# A nanobody against a Ceratobasidium nucleic acid-binding protein

The target was a nucleic acid-binding protein from Ceratobasidium sp. AG-Ba, or possibly one domain of it. The site lay across several strands and an adjoining helix, with both hydrophobic and charged side chains on offer.

Target sequence: MLAAALRTARLNARPHTPAARGFARLTIVGHLGADPEIRTTKTDRQYMSYIVATKGRLPPPAPDGTRQEPTTTWHRVYAFNESQAEYLQKLTKGSLVYVEAEYELREPVSGASPDSPEAQRQVFLRQEKIMLLKRSERSGERE

Starting nanobody (VHH, 113 residues): QVQLQESGGGLVQAGGSLRLSCAASGNISSDTPVGWYRQAPGKEREFVAAILRGDFTLYADSVKGRFTISRDNAKNTVYLQMNSLKPEDTAVYYCASDGLDYWGQGTQVTVSS

A model of the two together, with the target as the first chain:
């Protein structure tokens, strides 16, 4: 009964207009840059924050043939689902994870100091899914 | 919340095949990532394979070309087809979904030489 109602609601909620509803999602496979951390909002609500490191594509050699290294991108992800807090707290720096996150680009804060982070457009990633792929080892961890 | 149950393990000779099943108690969709993991005696649990959003698959290097993960949404089941089994594949196999912090009893796979 409940499953049938949910399926019916999804079918009825699908857009039938020419334009599909937009969304932005990132899929990230990478290594944790540090242990996930507990954070608190101004209203005393808890959430988790963690960083996932990914390496970019290998750049072409320099004109003199010198090999260049790919850059590392550090993706900060915020997780607000309290049911997953214990799972996240057990993850450690260097663990390989699969993350799906909702992507939002937030506008600069009006009046912020020009050299502050708030003066820049900021990417905000809200975790939708996470799966541990490989636990880190205590020695020989990679970033 | 989805609960997962492993089955299909057993004793098999090297070179043989087994198919493991990961049955879900509720509906899972092609958007639900599911992974297989294994733990041999005295070793840490290690990743084996995952089926991700859009049925994209990932495999550990040790099983690439021998194992195939697949999903049957009508049966709420994810399968791990294991071919060309080796004694090194002997372990308890577990399945898990995103964000789950529990492990069931698993299903024992024993590959004799």
């Amino acid at each position: 009964m409940l499953a049938a109602a949910l399926r019916t609601a999804r079918l009825n909620a699908r857009p039938h207009t020419p334009a599909a509803r937009g969304f932005a999602r990132l899929t990230i496979v990478g290594h944790l840059g540090a242990d996930p951390e507990i954070r608190t909002t101004k209203t005393d609500r808890q959430y988790m924050s963690y960083i996932v490191a990914t390496k970019g594509r290998l750049p072409p050699p320099a004109p003199d043939g010198t090999r260049q290294e790919p850059t590392t991108t550090w993706h900060r992800v915020y997780a607000f689902n309290e049911s997953q807090a214990e799972y996240l707290q057990k993850l450690t720096k260097g663990s390989l994870v699969y993350v799906e996150a909702e992507y939002e680009l937030r506008e600069p804060v009006s009046g912020a100091s020009p050299d502050s982070p708030e003066a820049q457009r900021q990417v905000f990633l809200r975790q939708e899914k996470i799966m541990l792929l490989k636990r880190s080892e205590r020695s020989g961890e990679r970033e | 919340q989805v609960q997962l149950q492993e089955s299909g393990g057993g004793l098999v000779q090297a070179g043989g095949s087994l198919r493991l099943s990961c049955a879900a108690s509720g509906n899972i969709s092609s958007d639900t990532p599911v992974g297989w993991y294994r733990q041999a005696p005295g070793k840490e649990r290690e990743f084996v394979a995952a089926i991700l959003r859009g049925d994209f698959t990932l495999y550990a290097d040790s099983v690439k070309g021998r194992f195939t993960i697949s999903r049957d949404n009508a049966k709420n089941t994810v399968y791990l087809q294991m071919n060309s089994l080796k004694p090194e594949d002997t372990a308890v196999y577990y399945c898990a979904s995103d964000g789950l912090d529990y492990w069931g009893q698993g299903t024992q796979v024993t590959v004799s030489s």

Numbering runs sequentially along each chain and follows no antibody scheme. Every structure and outcome here was computed, and none was confirmed by experiment.

In the starting model, the binder's Pro33 in CDR1 rested against target Tyr98, Lys129 and Met131. In CDR2, Leu52 met target Tyr98 and Arg53 paired with target Glu100. In CDR3, Gly99 hydrogen-bonded to target Ile130 and Asp101 paired with target Lys90. Framework Tyr37 and Phe47 reached target Leu132 and Leu133. Each mutant was built on the running best, initially this design.

## CDR2 and its neighbours on the target strands

The first mutant combined Leu52 to Asp in CDR2 with Asp98 to Ser in CDR3. The old residues lay against target Tyr98 and Lys129, respectively. With both mutations in the binder, its predicted affinity fell sharply, and no reliable pose emerged. A charge beside the aromatic ring or the loss of an acid near the lysine could each have been responsible.

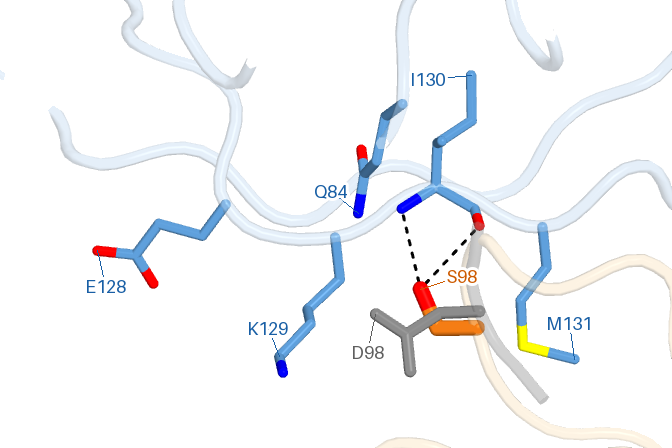
Binder Asp98 to Ser near target Gln84, Lys129 and Ile130, with the old side chain gray, the new one orange and target residues blue. Only one of the repeated predictions is pictured each time, with dashes for its possible hydrogen bonds; the text counts only contacts that most of the models share.

Ala50 to Gly removed a CDR2 methyl group that grazed target Met131. Swapping in glycine left a predicted binder about as good as the running best. Gly50 had no consistent target contact, suggesting that the methyl contributed little. The mutation was not kept.

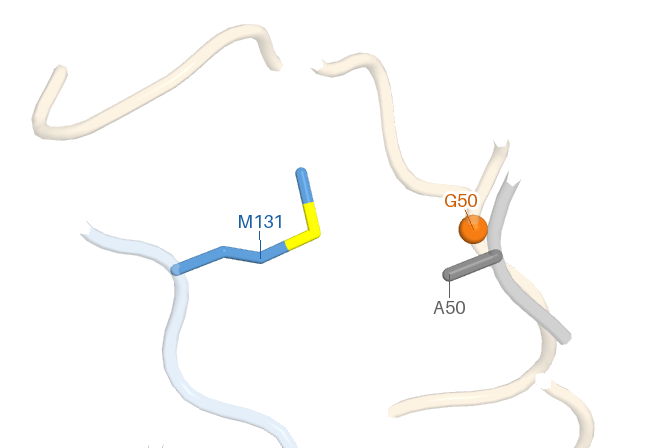
Binder Ala50 to Gly beside target Met131.

Asp31 to Tyr replaced a CDR1 acid in faint contact with target Lys129. Applied to this binder, it was predicted to be detrimental to binding. The mutant could not be placed with confidence, perhaps because a bulky ring suited this charged edge less well than a small acid.

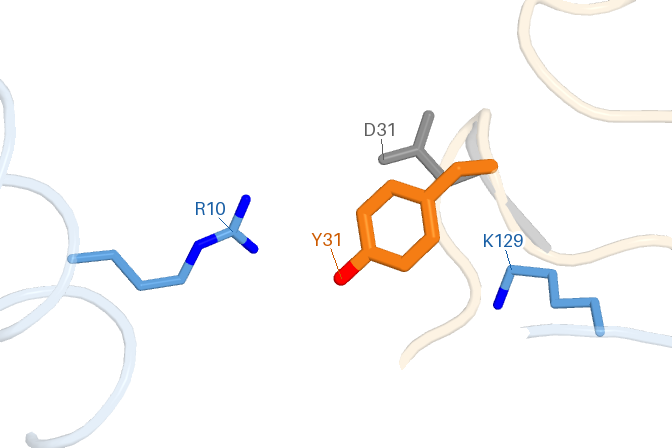
Binder Asp31 to Tyr, overlaid on the earlier pose, with target Arg10 and Lys129.

Leu52 to Val shortened the CDR2 side chain resting on target Tyr98. The mutation was favorable for predicted binding and entered the running best. Val52 still met the ring, while binder Pro33 came off it. Binder Glu44 gained a salt bridge to target Arg135, and binder Arg53 no longer sat near the like charge of target Lys129. The smaller hydrophobe may have let the nanobody settle more comfortably.

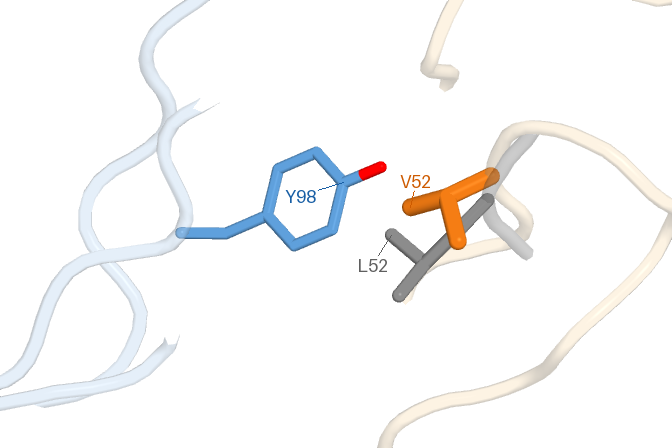
Binder Leu52 to Val beside target Tyr98.

Val52 to Trp put a large aromatic group at that same contact with target Tyr98. Here the computed verdict was strongly unfavorable, and no dependable pose was found. The space probably accommodated a compact hydrophobe much more readily than an indole.

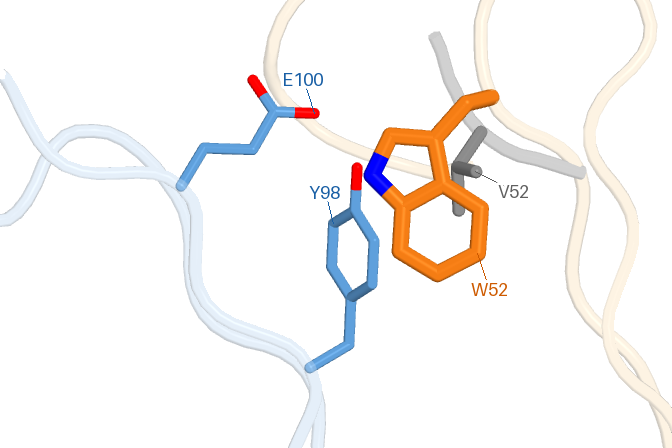
Binder Val52 to Trp, overlaid on the earlier pose, with target Tyr98 and Glu100.

## The CDR3 backbone and the CDR2 face

Gly99 to Lys added a long, charged side chain where CDR3 bonded backbone to backbone with target Ile130. Next to the running best, this mutant was predicted to bind worse. The hydrogen bond disappeared, the lysine merely brushed target Ser83 and Gln84, and binder Arg53 again approached target Lys129. A side chain here probably disturbed the loop's close fit.

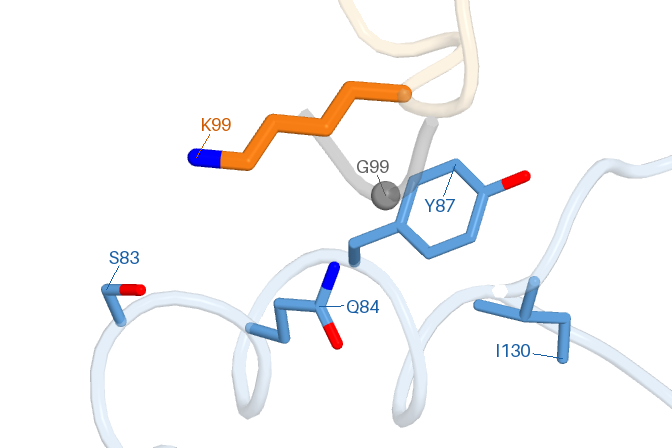
Binder Gly99 to Lys among target Ser83, Gln84, Tyr87 and Ile130.

Arg53 to Tyr came together with Gly99 to Met. The arginine had lain against target Arg25 and formed a salt bridge with target Glu100, while the glycine bonded to target Ile130. When the binder carried both mutations, its expected affinity dropped steeply, with no trustworthy pose. Either the lost charge or crowding of CDR3 could account for this.

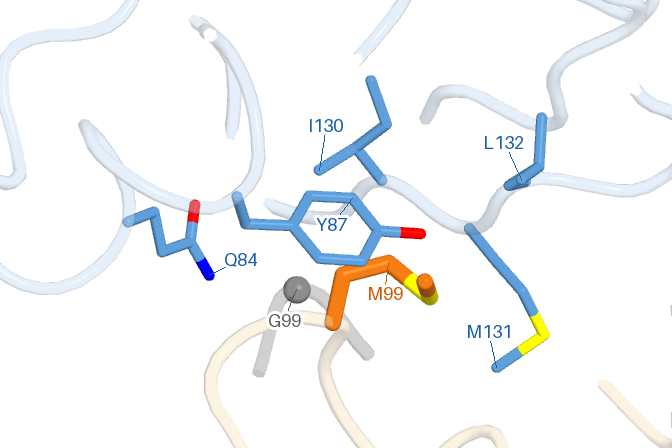
Binder Gly99 to Met, overlaid on the earlier pose, with target Gln84, Tyr87 and Ile130.

Ala50 to Asp introduced an acid where the binder lightly touched target Met131. Swapping it in left a far weaker predicted binder that lacked a convincing pose. Burying a carboxylate against hydrophobic side chains would strip away its water without offering a partner, which may explain the loss.

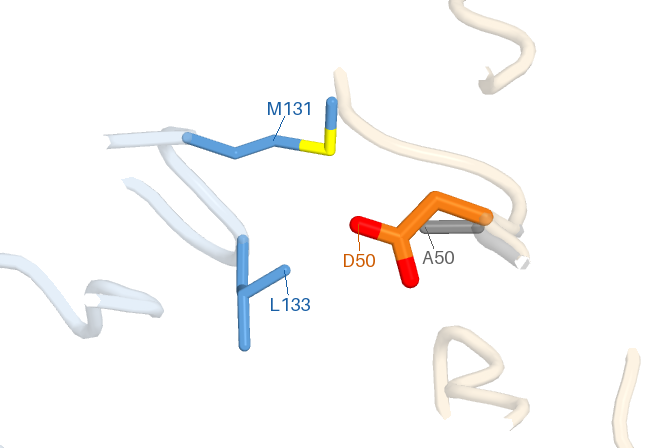
Binder Ala50 to Asp, overlaid on the earlier pose, with target Met131 and Leu133.

Asp31 to Tyr was combined with Arg53 to Lys. In the running best, Asp31 grazed target Glu100, the salt-bridge partner of Arg53. The pair was predicted to be highly detrimental to binding, and the complex could not be modelled reliably. Lysine keeps the charge but lacks arginine's flat, hydrogen-bonding end, though its share was unclear because the tyrosine had already done poorly alone.

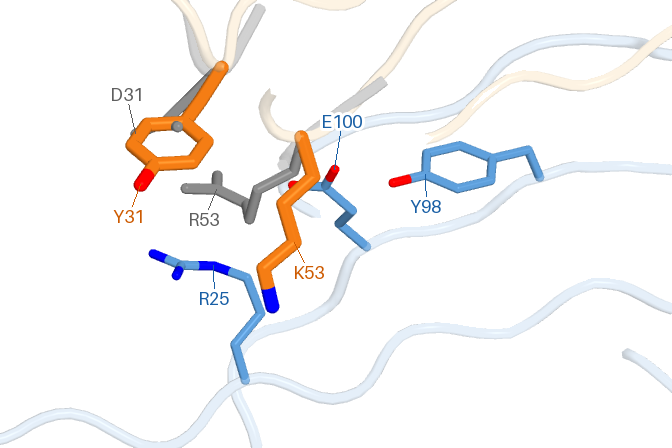
Binder Arg53 to Lys and Asp31 to Tyr, overlaid on the earlier pose, with target Arg25, Tyr98 and Glu100.

Ala50 to Gly was paired with Phe56 to Ser, both in CDR2. The alanine skimmed target Met131, and the phenylalanine had no stable target contact. Together the mutations were favorable for modelled binding, and both were carried forward. Local contacts hardly changed, but binder Asp98 gained hydrogen bonds from its backbone to target Gln84 and to the backbone of target Ile130. The benefit seemed indirect, and neither mutation was tested alone on this background.

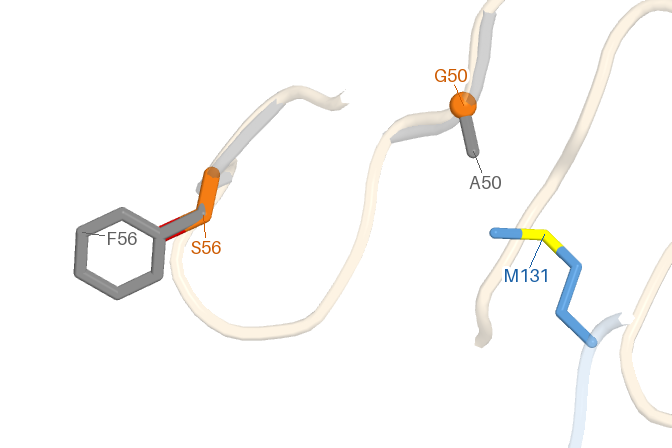
Binder Ala50 to Gly and Phe56 to Ser, with the old binder overlaid on the new pose and target Met131 drawn.

Arg53 to His shortened the binder residue that lay along target Arg25 and paired with target Glu100. The predicted verdict on binding was unfavorable. Histidine hydrogen-bonded to target Arg25, but the salt bridge went, as did the newly gained bonds of binder Asp98. A short, mostly neutral ring apparently could not replace arginine's reach and charge.

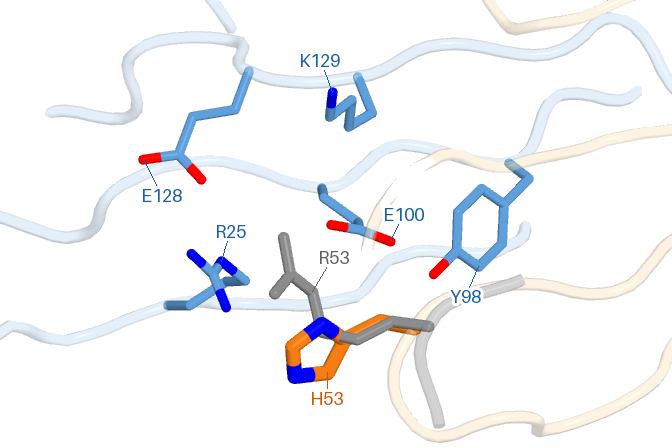
Binder Arg53 to His near target Arg25, Tyr98 and Glu100.

## CDR1 beside target Lys129 and Met131

Thr32 to Ser trimmed a binder residue in slight contact with target Lys129. Compared with the running best, the mutant was predicted to bind about equally well, and it was not retained. Serine made a hydrogen bond to that lysine, but such a bond may do little more than replace one to water.

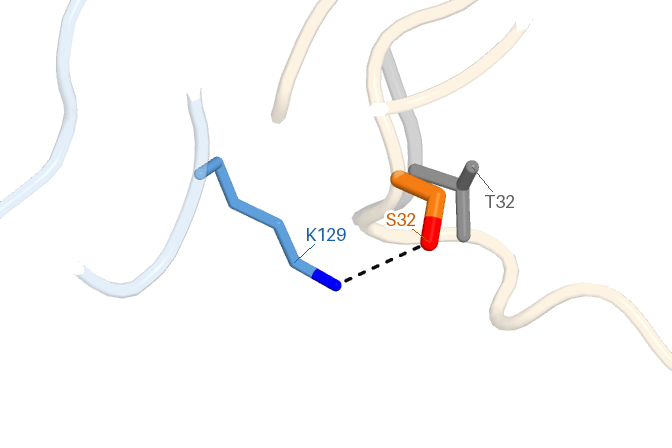
Binder Thr32 to Ser beside target Lys129.

Pro33 to Asp replaced the ring nestled against target Lys129 and Met131. With aspartate in the binder, computed affinity held roughly steady, and the running best kept its proline. Asp33 hydrogen-bonded to target Tyr87 and lay against both it and target Met131. The nanobody adopted a different pose, so the tie did not show that the two residues were interchangeable.

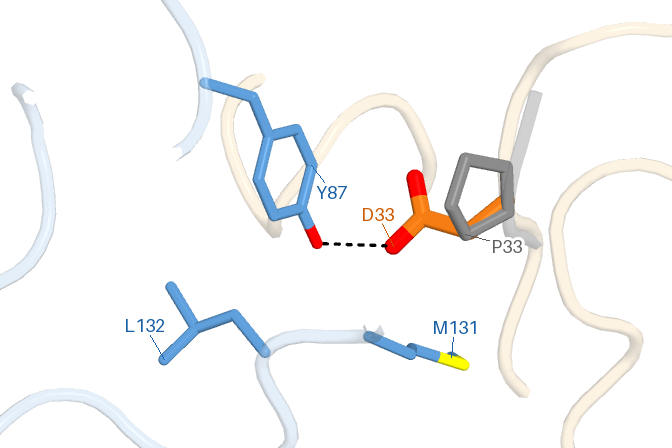
Binder Pro33 to Asp, with the old binder overlaid on the new pose, near target Tyr87, Met131 and Leu132.

## CDR3 and CDR2 across the helix and strands

Leu100 to Thr placed a smaller, polar residue where CDR3 brushed Tyr87 on the target helix. It was predicted to be beneficial for binding and joined the running best. Threonine touched the ring just as lightly, so the contacts did not explain the gain.

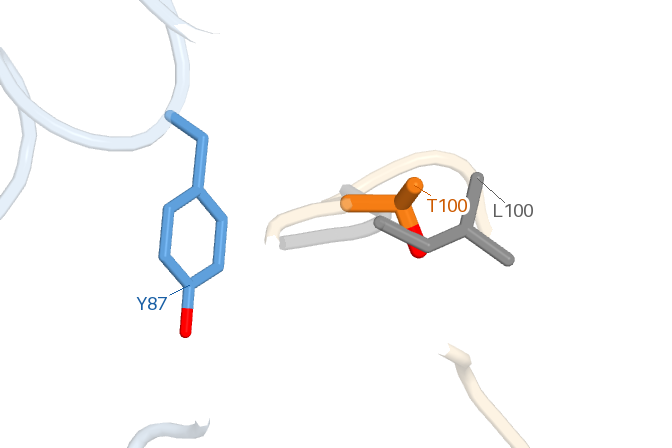
Binder Leu100 to Thr beside target Tyr87.

Asp98 to Tyr changed a CDR3 residue that by now formed a salt bridge with target Lys129 and hydrogen bonds with target Gln84 and the Ile130 backbone. The mutation was unfavorable for predicted binding. Tyrosine still leaned on the lysine but made none of those polar contacts, and binder Asp101 came away from target Tyr87. Packing alone seemed a poor substitute for the acid's network.

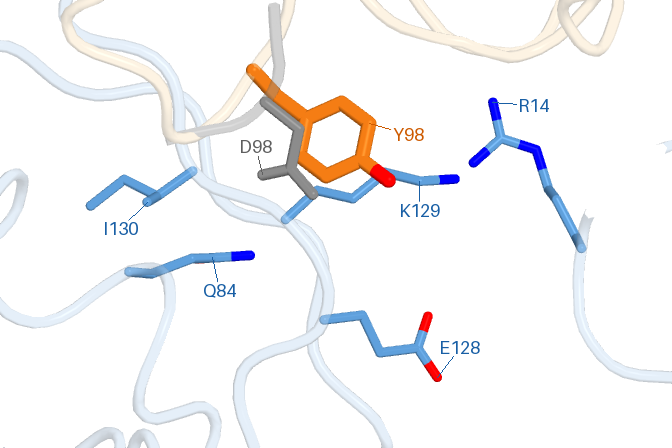
Binder Asp98 to Tyr near target Gln84, Lys129 and Ile130.

Arg53 to His was tried on the updated running best, where arginine still met target Arg25 and Glu100. The computed verdict was again unfavorable. Histidine only skimmed target Arg25, Tyr98 and Glu100, and the backbone of binder Asp98 lost its bond to target Gln84. Both histidine mutants lacked the salt bridge, making its loss a likely cause.

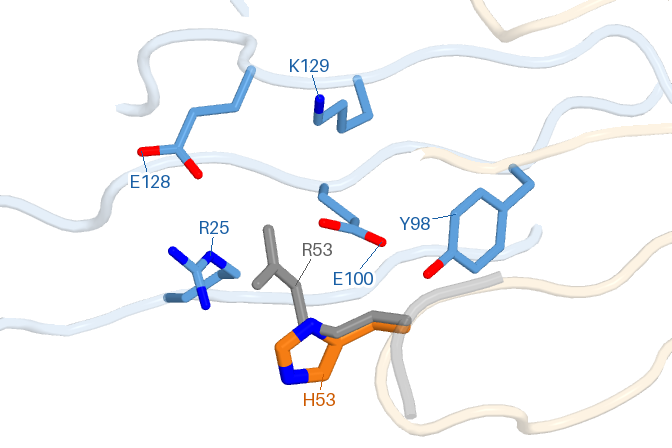
Binder Arg53 to His with target Arg25, Tyr98, Glu100 and Lys129.

Gly50 to Phe added a ring where CDR2 just reached target Met131. Next to the running best, this mutant was predicted to bind far worse. The ring pressed against target Tyr98 and Leu133, and binder Tyr37 met target Met131. However, binder Leu58 left target Tyr98, and binder Asp98 lost its salt bridge and its backbone bond to target Gln84. The added bulk probably wedged the surfaces out of alignment.

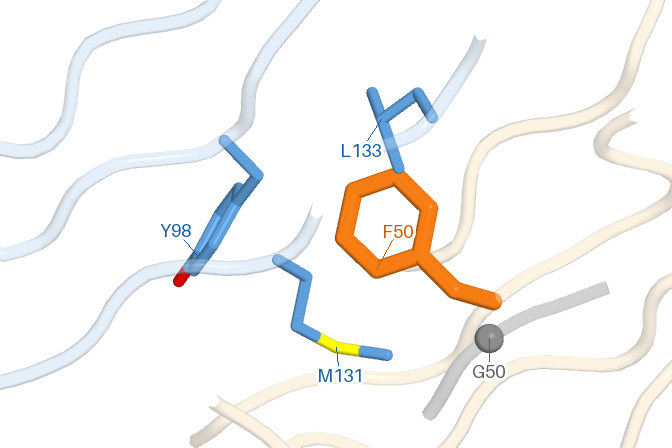
Binder Gly50 to Phe among target Tyr98, Met131 and Leu133.

Gly99 to His put a ring on the CDR3 residue whose backbone paired with target Ile130. With histidine in the binder, predicted affinity fell. The backbone bond survived and the ring lay against target Gln84 and Tyr87, but binder Asp98 lost its polar links to target Gln84 and Lys129. Binder Asp101 also neared the like charge of target Glu86. As with lysine, the side chain seemed to unsettle the loop.

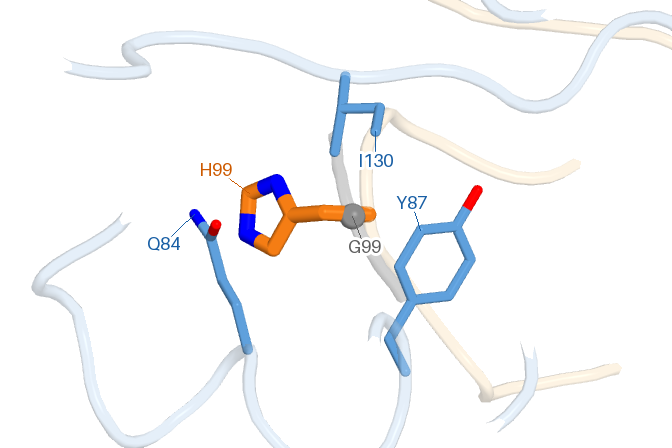
Binder Gly99 to His near target Gln84, Tyr87 and Ile130.

## The whole interface

The best design carried Ala50 to Gly, Leu52 to Val, Phe56 to Ser and Leu100 to Thr. It was predicted to bind far better than the start, with moderate confidence in the modelled interface.

Final sequence: QVQLQESGGGLVQAGGSLRLSCAASGNISSDTPVGWYRQAPGKEREFVAGIVRGDSTLYADSVKGRFTISRDNAKNTVYLQMNSLKPEDTAVYYCASDGTDYWGQGTQVTVSS

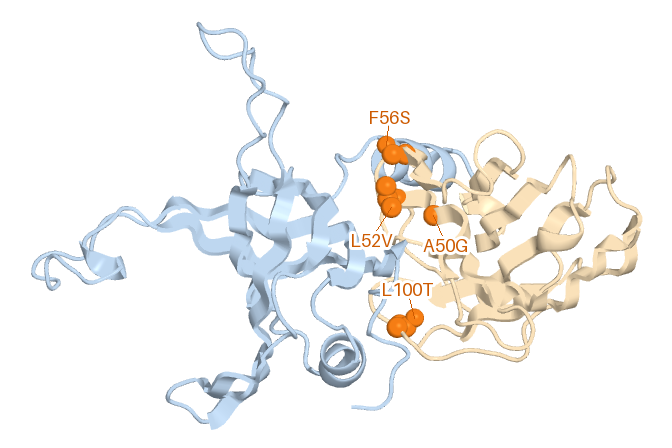
The final complex, with the target pale blue, the binder pale orange and side chains that differ from the start as orange spheres.

On the target's hydrophobic strand surface, the predictions favored a close fit with little bulk. That meant glycine or alanine at binder position 50 and a compact hydrophobe, valine, at 52 against target Tyr98. Binder Pro33, Phe47 and Leu58 supplied further packing, and Tyr37 bonded to the backbone of target Leu132, although of these only Pro33 was varied.

Around that surface, they favored specific polar partners: binder Arg53 for target Glu100, binder Asp98 for target Lys129, Gln84 and Ile130, and binder Gly99 against the target backbone. Binder Asp101, never mutated, kept its salt bridge with target Lys90. The small polar Ser56 and Thr100 of the binder accompanied gains without a clear contact role.

The predictions argued against large rings at binder positions 31, 50 and 52, an acid at 50, bulky side chains at 99, and replacing Arg53 or Asp98. New packing did not pay when it came at the expense of the polar contacts around binder Asp98.